# Substitutions at the interface between a nanobody and a plasmid stabilization protein

The starting design was a 126-residue nanobody (VHH) directed at a plasmid stabilization system protein from Pseudomonadota.

Starting design: QVQLVESGGGLVQAGGSLRLSCAASGRTISDFAMGWFRQAQGKEREFVATISRNGGSTYYTNSVKGRFTISRDDATNTVYLQMNSLKPEDTAIYYCAAVESSFGFLPPRFFLEGYWGQGTQVTVSS

Target, possibly a single domain of the protein: MSRVRFTSSAEADLLELWLTIAEENLVAADELLDTIQSTVSLLDSQPEMGRARPELADRLRSIPTRTPYIIFYLPDAGGLLVVRVLHHARDIDAEYFS

Modelled complex:
């Protein structure tokens, strides 16, 4: 069993991105989440593969997905904590991580 | 292998309340996202509510928002659906479902591959 965890904000991010599409195209919305989930699974096996983002928060890392969304996470000894999943076009600053 | 048994269904008048329970055995639900689905006679099964593995995120179909609350108690290995302000349209067999996953949000479709209870009947009379 993997030790991937999600903050409440990250869970809300995933719901929101799914809702953005699901009313018009449920299959595409589900596929977008599948793609993000695949990236999280890869990251679980190699938590250090993302880019360090100290300008946004201490120990924060990010990794792009094959979707418009970026995963932001904290690696730790027991796994990883996904803290946000944000659209790359967003004006992302440290406020998203406080 | 997890087994799910729903209880708490029955006959209730419109405006009334019921609390459904889903008792899990074989494995702890702490590794599972949990959900409630329902199927009215002659209709396709529809999603009602889901709750994340850690309990921090819930999602409801629009027709039950504000009236139904999903919750989990991992210490007793049980998931609940509190149903308030019941309407005749809520009449259905209610099913509990579980999916083992570490992902933070699982859309209702992902529960189709999971474990399911046999259901409990809820009948709301006008």
């Amino acid at each position: 069993m993997s030790r991937v965890r999600f903050t409440s904000s990250a869970e809300a991010d995933l719901l929101e991105l799914w809702l953005t599409i699901a009313e018009e195209n449920l299959v595409a919305a589900d596929e977008l989440l599948d793609t993000i989930q695949s990236t999280v699974s890869l990251l679980d096996s190699q938590p250090e593969m993302g880019r360090a983002r100290p300008e946004l928060a201490d120990r924060l890392r990010s990794i792009p997905t094959r979707t418009p969304y970026i995963i932001f996470y904290l690696p730790d000894a027991g796994g990883l904590l996904v803290v946000r999943v944000l659209h790359h076009a967003r004006d992302i600053d440290a406020e998203y991580f406080s | 292998q997890v087994q799910l048994v729903e209880s708490g269904g029955g006959l209730v008048q419109a405006g009334g309340s019921l609390r459904l329970s889903c008792a899990a055995s074989g494995r702890t639900i702490s590794d599972f996202a949990m959900g409630w689905f329902r199927q009215a006679q002659g209709k396709e099964r529809e999603f009602v509510a889901t709750i994340s593995r850690n309990g921090g995120s819930t999602y409801y179909t629009n027709s039950v928002k504000g009236r139904f609350t999903i919750s989990r108690d991992d210490a007793t290995n049980t998931v609940y659906l509190q149903m308030n302000s019941l309407k005749p349209e809520d009449t259905a067999i209610y099913y509990c479902a579980a999916v083992e996953s570490s992902f933070g949000f699982l859309p209702p479709r992902f529960f189709l591959e999971g474990y399911w209870g046999q259901g409990t009947q809820v009948t709301v009379s006008s």

The nanobody sat on a largely helical surface. In CDR2, Ser52, Asn54 and the backbone of Ser57 hydrogen-bonded to target Glu11. Binder Tyr59, together with Phe103, Phe105, Pro107 and Pro108 of CDR3, covered a hydrophobic patch that included target Leu14, Leu15, Trp18 and Leu33. Binder Arg109 and Phe110 met an acidic region formed by target Asp30 and Asp34.

Residues are numbered sequentially along each chain, not by an antibody scheme. All structures and effects on binding were computed, and none has been tested by experiment. Each candidate was made from, and compared with, the best design up to that point, called the template.

## Phe105→Arg

Phe105→Arg in CDR3 lowered predicted affinity. The phenyl ring had rested against target Leu14, Leu15, Trp18 and Leu33, whereas the candidate could not be placed reliably. Burying a charge among these nonpolar side chains was probably costly.

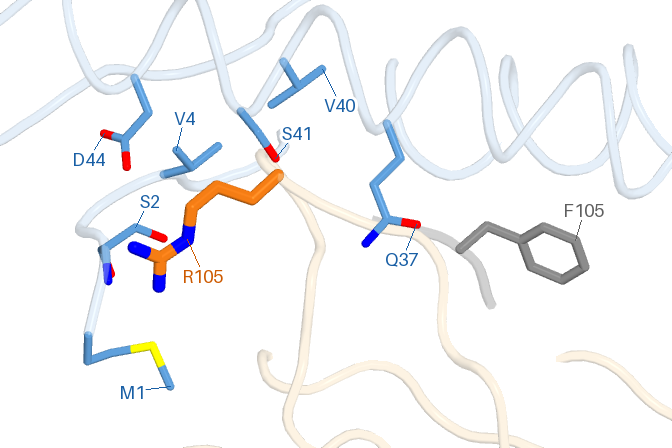
Phe105→Arg overlaid on the template's pose near target Val4, Gln37 and Asp44, with the old side chain gray, the new one orange and target residues blue. Here and below, any dashes link polar atoms that lie close in one sampled model; the discussion ignores those that don't recur across predictions.

## Phe103→Trp and Phe105→Tyr

The candidate combining Phe103→Trp and Phe105→Tyr scored below the template. Binder Phe103 had contacted target Phe6, Leu14, Leu33, Ile36 and Gln37, sharing both leucines with Phe105. No dependable binding mode emerged. The larger side chains may have crowded this shared surface, but their effects were not separated.

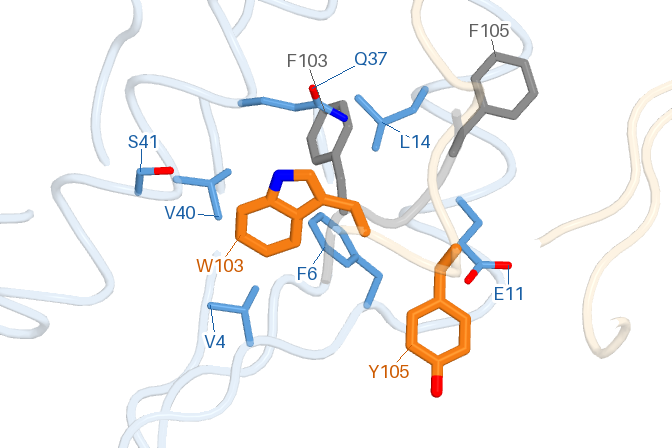
Phe103→Trp and Phe105→Tyr with target Phe6, Glu11, Leu14 and Gln37.

## Phe103→Asn

With Phe103→Asn alone, predicted affinity fell sharply. The candidate's position on the target was uncertain. A short, polar amide presumably could not replace the ring that had covered target Phe6, Leu14, Leu33 and Ile36.

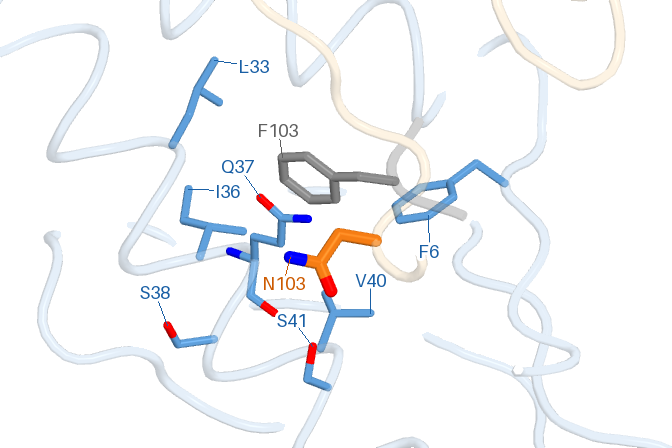
Phe103→Asn overlaid on the template's pose, with target Phe6, Leu33, Ile36 and Gln37.

## Ser52→Arg and Thr58→Ser

The CDR2 pair Ser52→Arg and Thr58→Ser was disfavored by the calculation. Ser52 had hydrogen-bonded to target Glu11, while Thr58 had only grazed target Leu15. The new contacts could not be assigned. Although arginine complements glutamate in charge, it may have been too long for a site where serine already reached its partner.

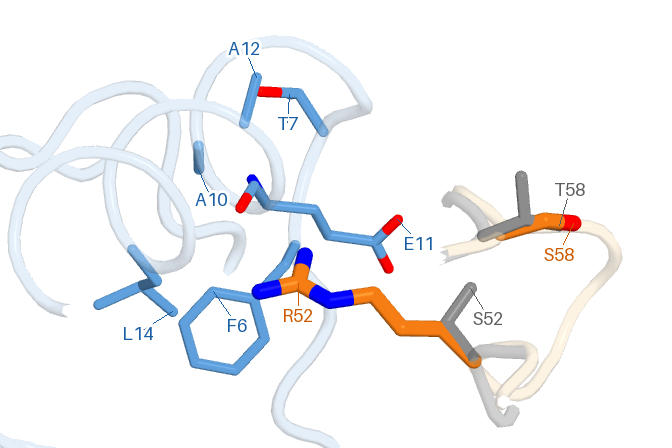
Ser52→Arg and Thr58→Ser superposed on the template's pose, with target Phe6, Glu11 and Leu14.

## Ser52→Glu

Ser52→Glu produced a large decrease in predicted affinity. It replaced a hydrogen-bond donor to target Glu11 with a longer, negatively charged side chain, and no reliable complex was obtained. Repulsion between the carboxylates, added to the extra bulk, was a likely cause.

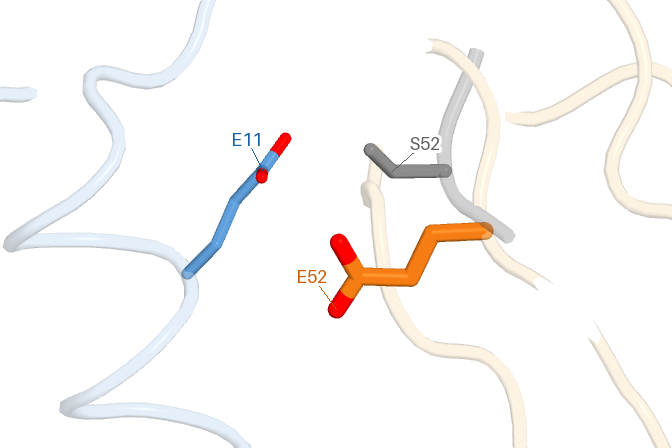
Ser52→Glu with target Glu11.

## Tyr59→Arg and Ser102→Thr

Together, Tyr59→Arg in CDR2 and Ser102→Thr in CDR3 scored far below the template. Tyr59 had lain across target Leu15, Trp18 and Leu19, whereas Ser102 had made only marginal contact with target Ser2, Val4 and Phe6. Loss of the aromatic packing was a plausible explanation, although the new geometry was uncertain and neither substitution was tried alone.

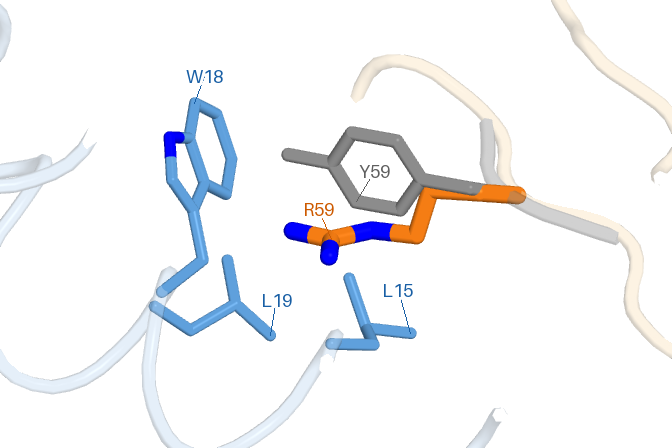
Tyr59→Arg overlaid on the template's pose, with target Leu15, Trp18 and Leu19.

## Gly104→Ser

Predicted affinity fell steeply with Gly104→Ser. This glycine linked binder Phe103 and Phe105 and lightly touched target Phe6, Glu11 and Leu14. The candidate had no well-defined placement. Glycine may have allowed a backbone conformation or a close approach that even a small side chain prevented.

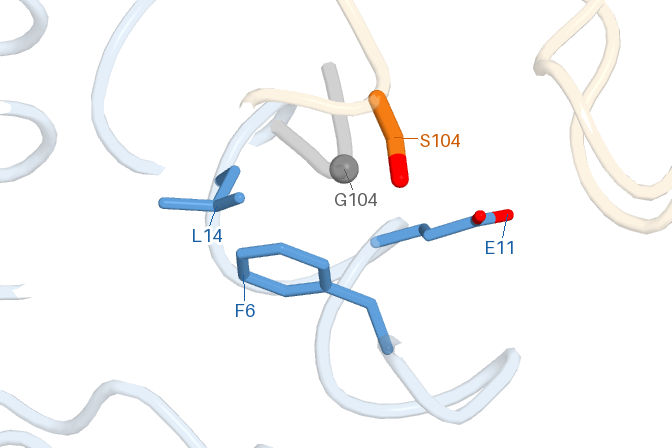
Gly104→Ser superposed on the template's pose, with target Phe6, Glu11 and Leu14.

## Arg53→Trp

The calculation strongly disfavored Arg53→Trp in CDR2, and the starting design remained the template. Arg53 had merely brushed target Ser2, and the candidate could not be positioned with confidence. The contacts did not explain so large an effect.

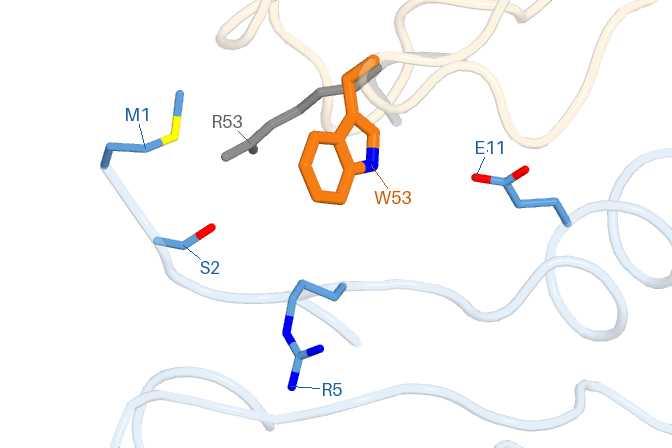
Arg53→Trp overlaid on the template's pose, with target Met1, Ser2, Arg5 and Glu11.

## Gly56→Trp and Phe110→Tyr

With Gly56→Trp in CDR2 and Phe110→Tyr in CDR3, predicted affinity rose, and this candidate became the template. Gly56 had scarcely reached target Ser8 and Glu11, but the indole packed against both and against Thr7. Phe110 had leaned on target Asp30 and Asp34, whereas tyrosine hydrogen-bonded to Asp34.

Elsewhere, binder Asn54 lost a hydrogen bond to the backbone of target Phe6, and binder Ser57 lost its packing on Glu11. The added surface and a hydroxyl suited to the acidic region could each have outweighed these losses, so neither substitution could be credited alone.

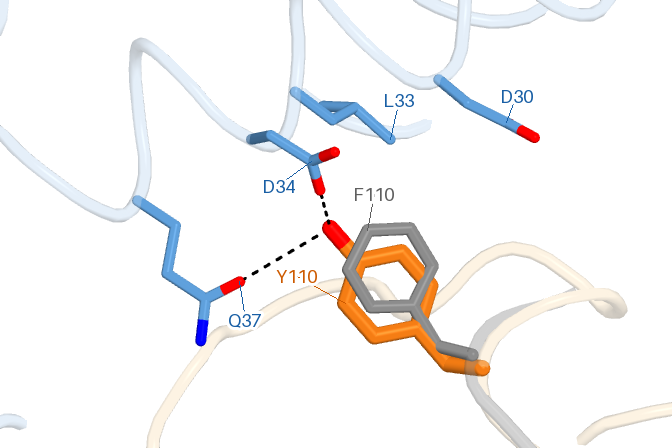
Phe110→Tyr with target Asp30, Leu33, Asp34 and Gln37.

## Phe103→Asn and Gly104→Pro

Phe103→Asn combined with Gly104→Pro scored far below the new template. The pair removed the ring covering target Phe6, Leu14 and Leu33 and constrained the adjacent backbone, and the resulting binding mode was unresolved. Because asparagine alone had already been strongly disfavored, the proline's contribution was unclear.

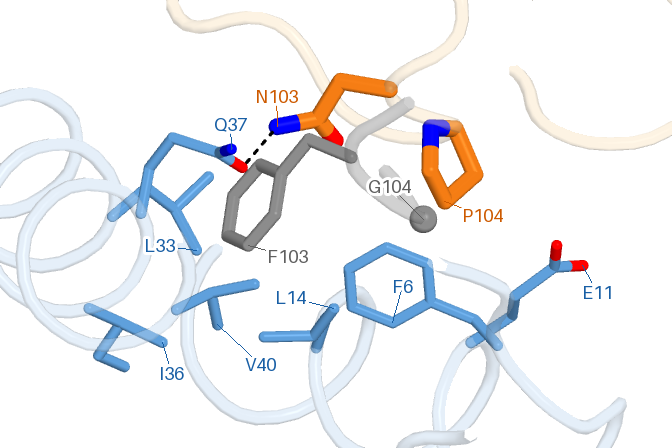
Phe103→Asn and Gly104→Pro with target Phe6, Glu11, Leu14 and Leu33.

## Phe103→Tyr

Phe103→Tyr produced a large increase in predicted affinity and was carried forward with Trp56 and Tyr110. Tyrosine kept the packing on target Gln37 and formed a hydrogen bond to Asp34, while giving up phenylalanine's contacts with Phe6, Leu14, Leu33 and Ile36.

Other binder residues adjusted. Ser102 gained a backbone hydrogen bond with target Gln37, Ser57 and Tyr110 gained packing on target Glu11 and Asp30, respectively, and Arg109 lost a salt bridge that it had made to target Asp34 in the template. Set beside the asparagine and tryptophan candidates, this suggested that the site suited a single aromatic ring, especially one that could deliver a hydroxyl to Asp34.

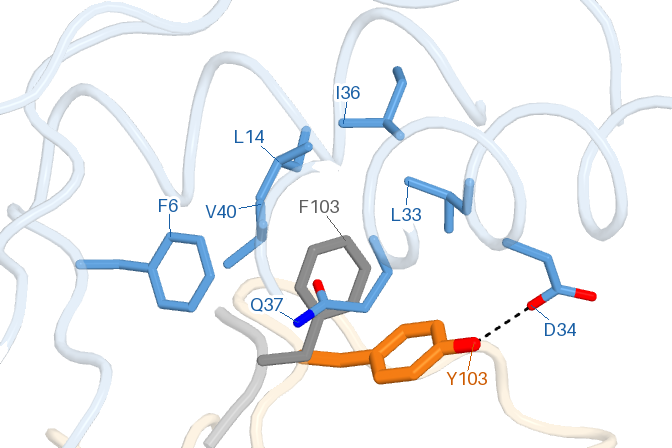
Phe103→Tyr with target Phe6, Leu33, Asp34 and Gln37.

## Ser52→Gly and Tyr59→Ile

Predicted affinity decreased greatly with Ser52→Gly and Tyr59→Ile. Glycine lacked serine's hydrogen bond to target Glu11, and isoleucine retained target Leu15 and Trp18 but no longer reached Leu19. Binder Ser57 also lost its backbone hydrogen bond and packing with Glu11, and Ser102 lost its backbone bond with target Gln37. New contacts from binder Tyr103 to target Phe6 and from the binder's Gly104 backbone to Glu11 apparently did not compensate.

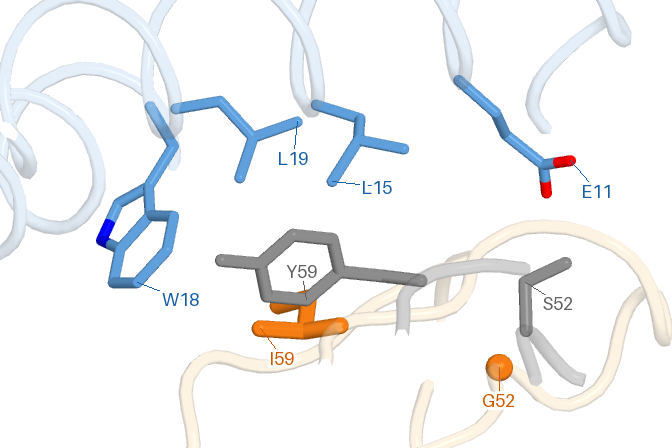
Ser52→Gly and Tyr59→Ile with target Glu11, Leu15, Trp18 and Leu19.

## Pro107→Leu and Tyr110→Leu

The CDR3 pair Pro107→Leu and Tyr110→Leu was heavily disfavored by the calculation. Pro107 had nestled against target Trp18, Asp30 and Leu33, and Tyr110 had contacted Asp30 and hydrogen-bonded to Asp34. No trustworthy pose was found. Leucine offered neither proline's rigidity nor tyrosine's hydroxyl, and either loss could have mattered.

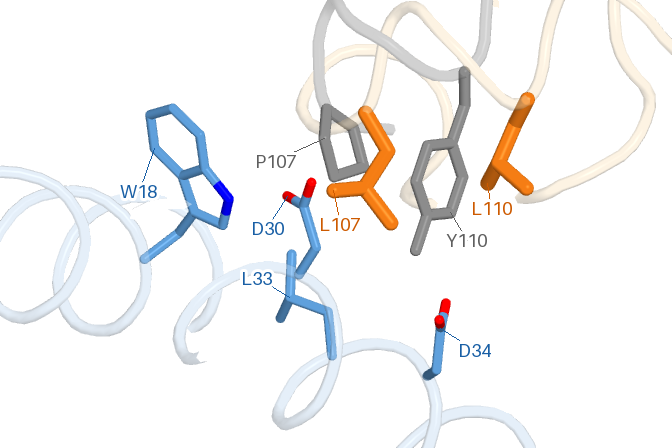
Pro107→Leu and Tyr110→Leu with target Trp18, Asp30, Leu33 and Asp34.

## Asp31→Gln and Arg109→Lys

The candidate carrying Asp31→Gln in CDR1 and Arg109→Lys in CDR3 scored below the template. Binder position 31 made no persistent target contact in either form, and lysine preserved the salt bridge to target Asp30 while also packing against it. Binder Tyr110 lost its packing on Asp30, and Gly104 gained a backbone hydrogen bond with target Gln37. These mixed changes did not clearly account for the decrease.

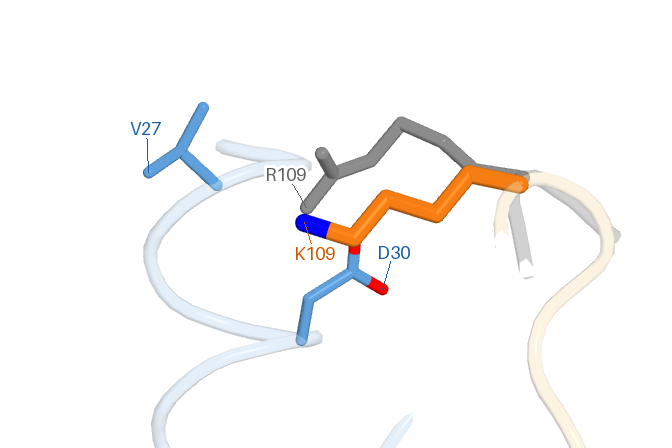
Arg109→Lys with target Val27 and Asp30.

## Asn54→Asp and Phe105→Tyr

Predicted affinity fell with Asn54→Asp and Phe105→Tyr. In the template, Asn54 hydrogen-bonded to target Glu11 and the Phe6 backbone. Aspartate instead formed a salt bridge with target Arg3 but placed its negative charge near Glu11. Binder Ser30 gained a hydrogen bond with Arg3, as did binder Trp56 with Phe6 and Glu11, each involving backbone atoms.

Tyr105 kept phenylalanine's packing partners, which pointed toward charge repulsion as the cause. However, both candidates containing Tyr105 were disfavored, so a cost for its hydroxyl in the nonpolar patch remained possible.

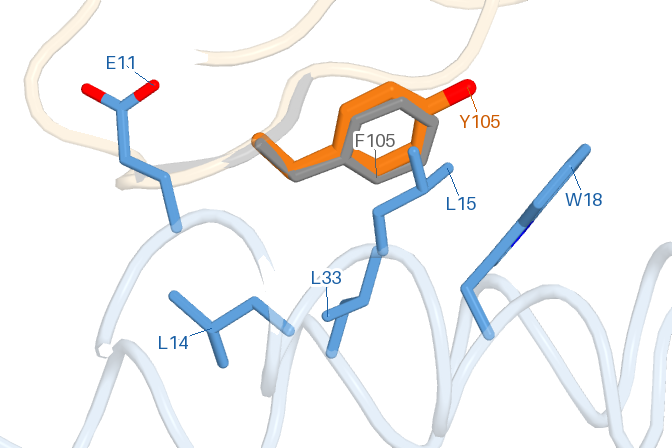
Phe105→Tyr with target Leu14, Leu15, Trp18 and Leu33.

## Thr58→Ala

Thr58→Ala left predicted affinity essentially unchanged, and the template was retained. Both residues made only glancing contact with target Leu15, suggesting that this CDR2 side chain contributed little.

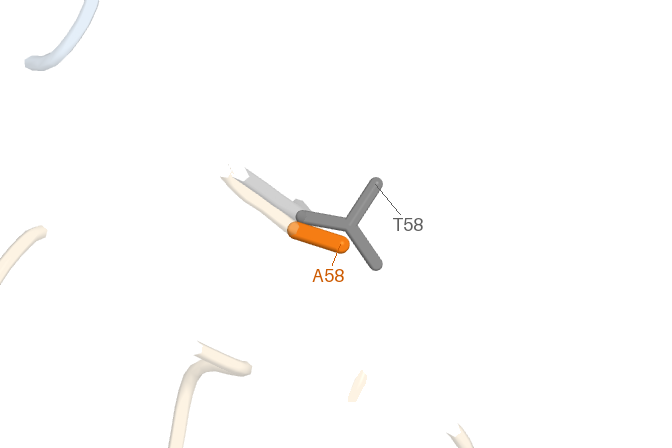
Thr58→Ala, with no target residue close enough to be drawn.

## Gly56→Trp, Phe103→Tyr and Phe110→Tyr

The best design carried Gly56→Trp, Phe103→Tyr and Phe110→Tyr, and its predicted affinity was far above that of the starting design. Its interface was modeled with confidence.

Final design: QVQLVESGGGLVQAGGSLRLSCAASGRTISDFAMGWFRQAQGKEREFVATISRNGWSTYYTNSVKGRFTISRDDATNTVYLQMNSLKPEDTAIYYCAAVESSYGFLPPRYFLEGYWGQGTQVTVSS

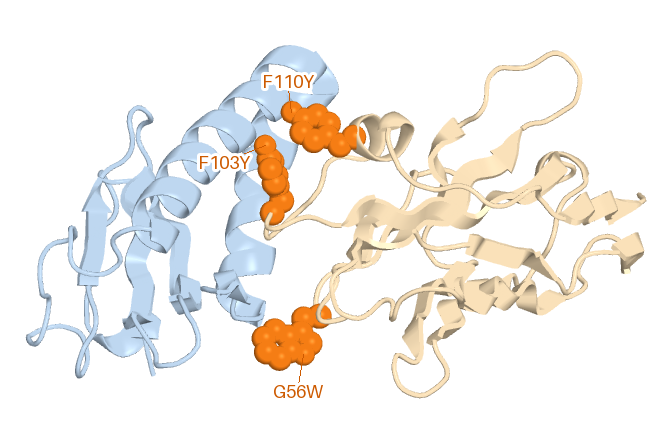
The final complex, with the target pale blue, the binder pale orange and the side chains that differ from the start as orange spheres.

Around target Glu11, the predictions favored small, neutral hydrogen-bond donors at binder Ser52, Asn54 and Ser57, with Trp56 packed alongside. Over the hydrophobic patch around target Trp18, they favored the rings of binder Tyr59 and Phe105, accompanied by Pro107 and Pro108, although the latter was never varied. At target Asp30, Asp34 and Gln37, they favored binder Arg109 for charge pairing and tyrosines at 103 and 110 for combined packing and hydrogen bonding. Tyr103 was the only gain traced to a single substitution.

The predictions argued against acidic residues near target Glu11, arginine at binder position 105, a short polar residue at 103, tryptophan at 53 and even a small side chain at 104. Replacing binder Tyr59 or Pro107 was also disfavored, though that evidence came only from paired substitutions.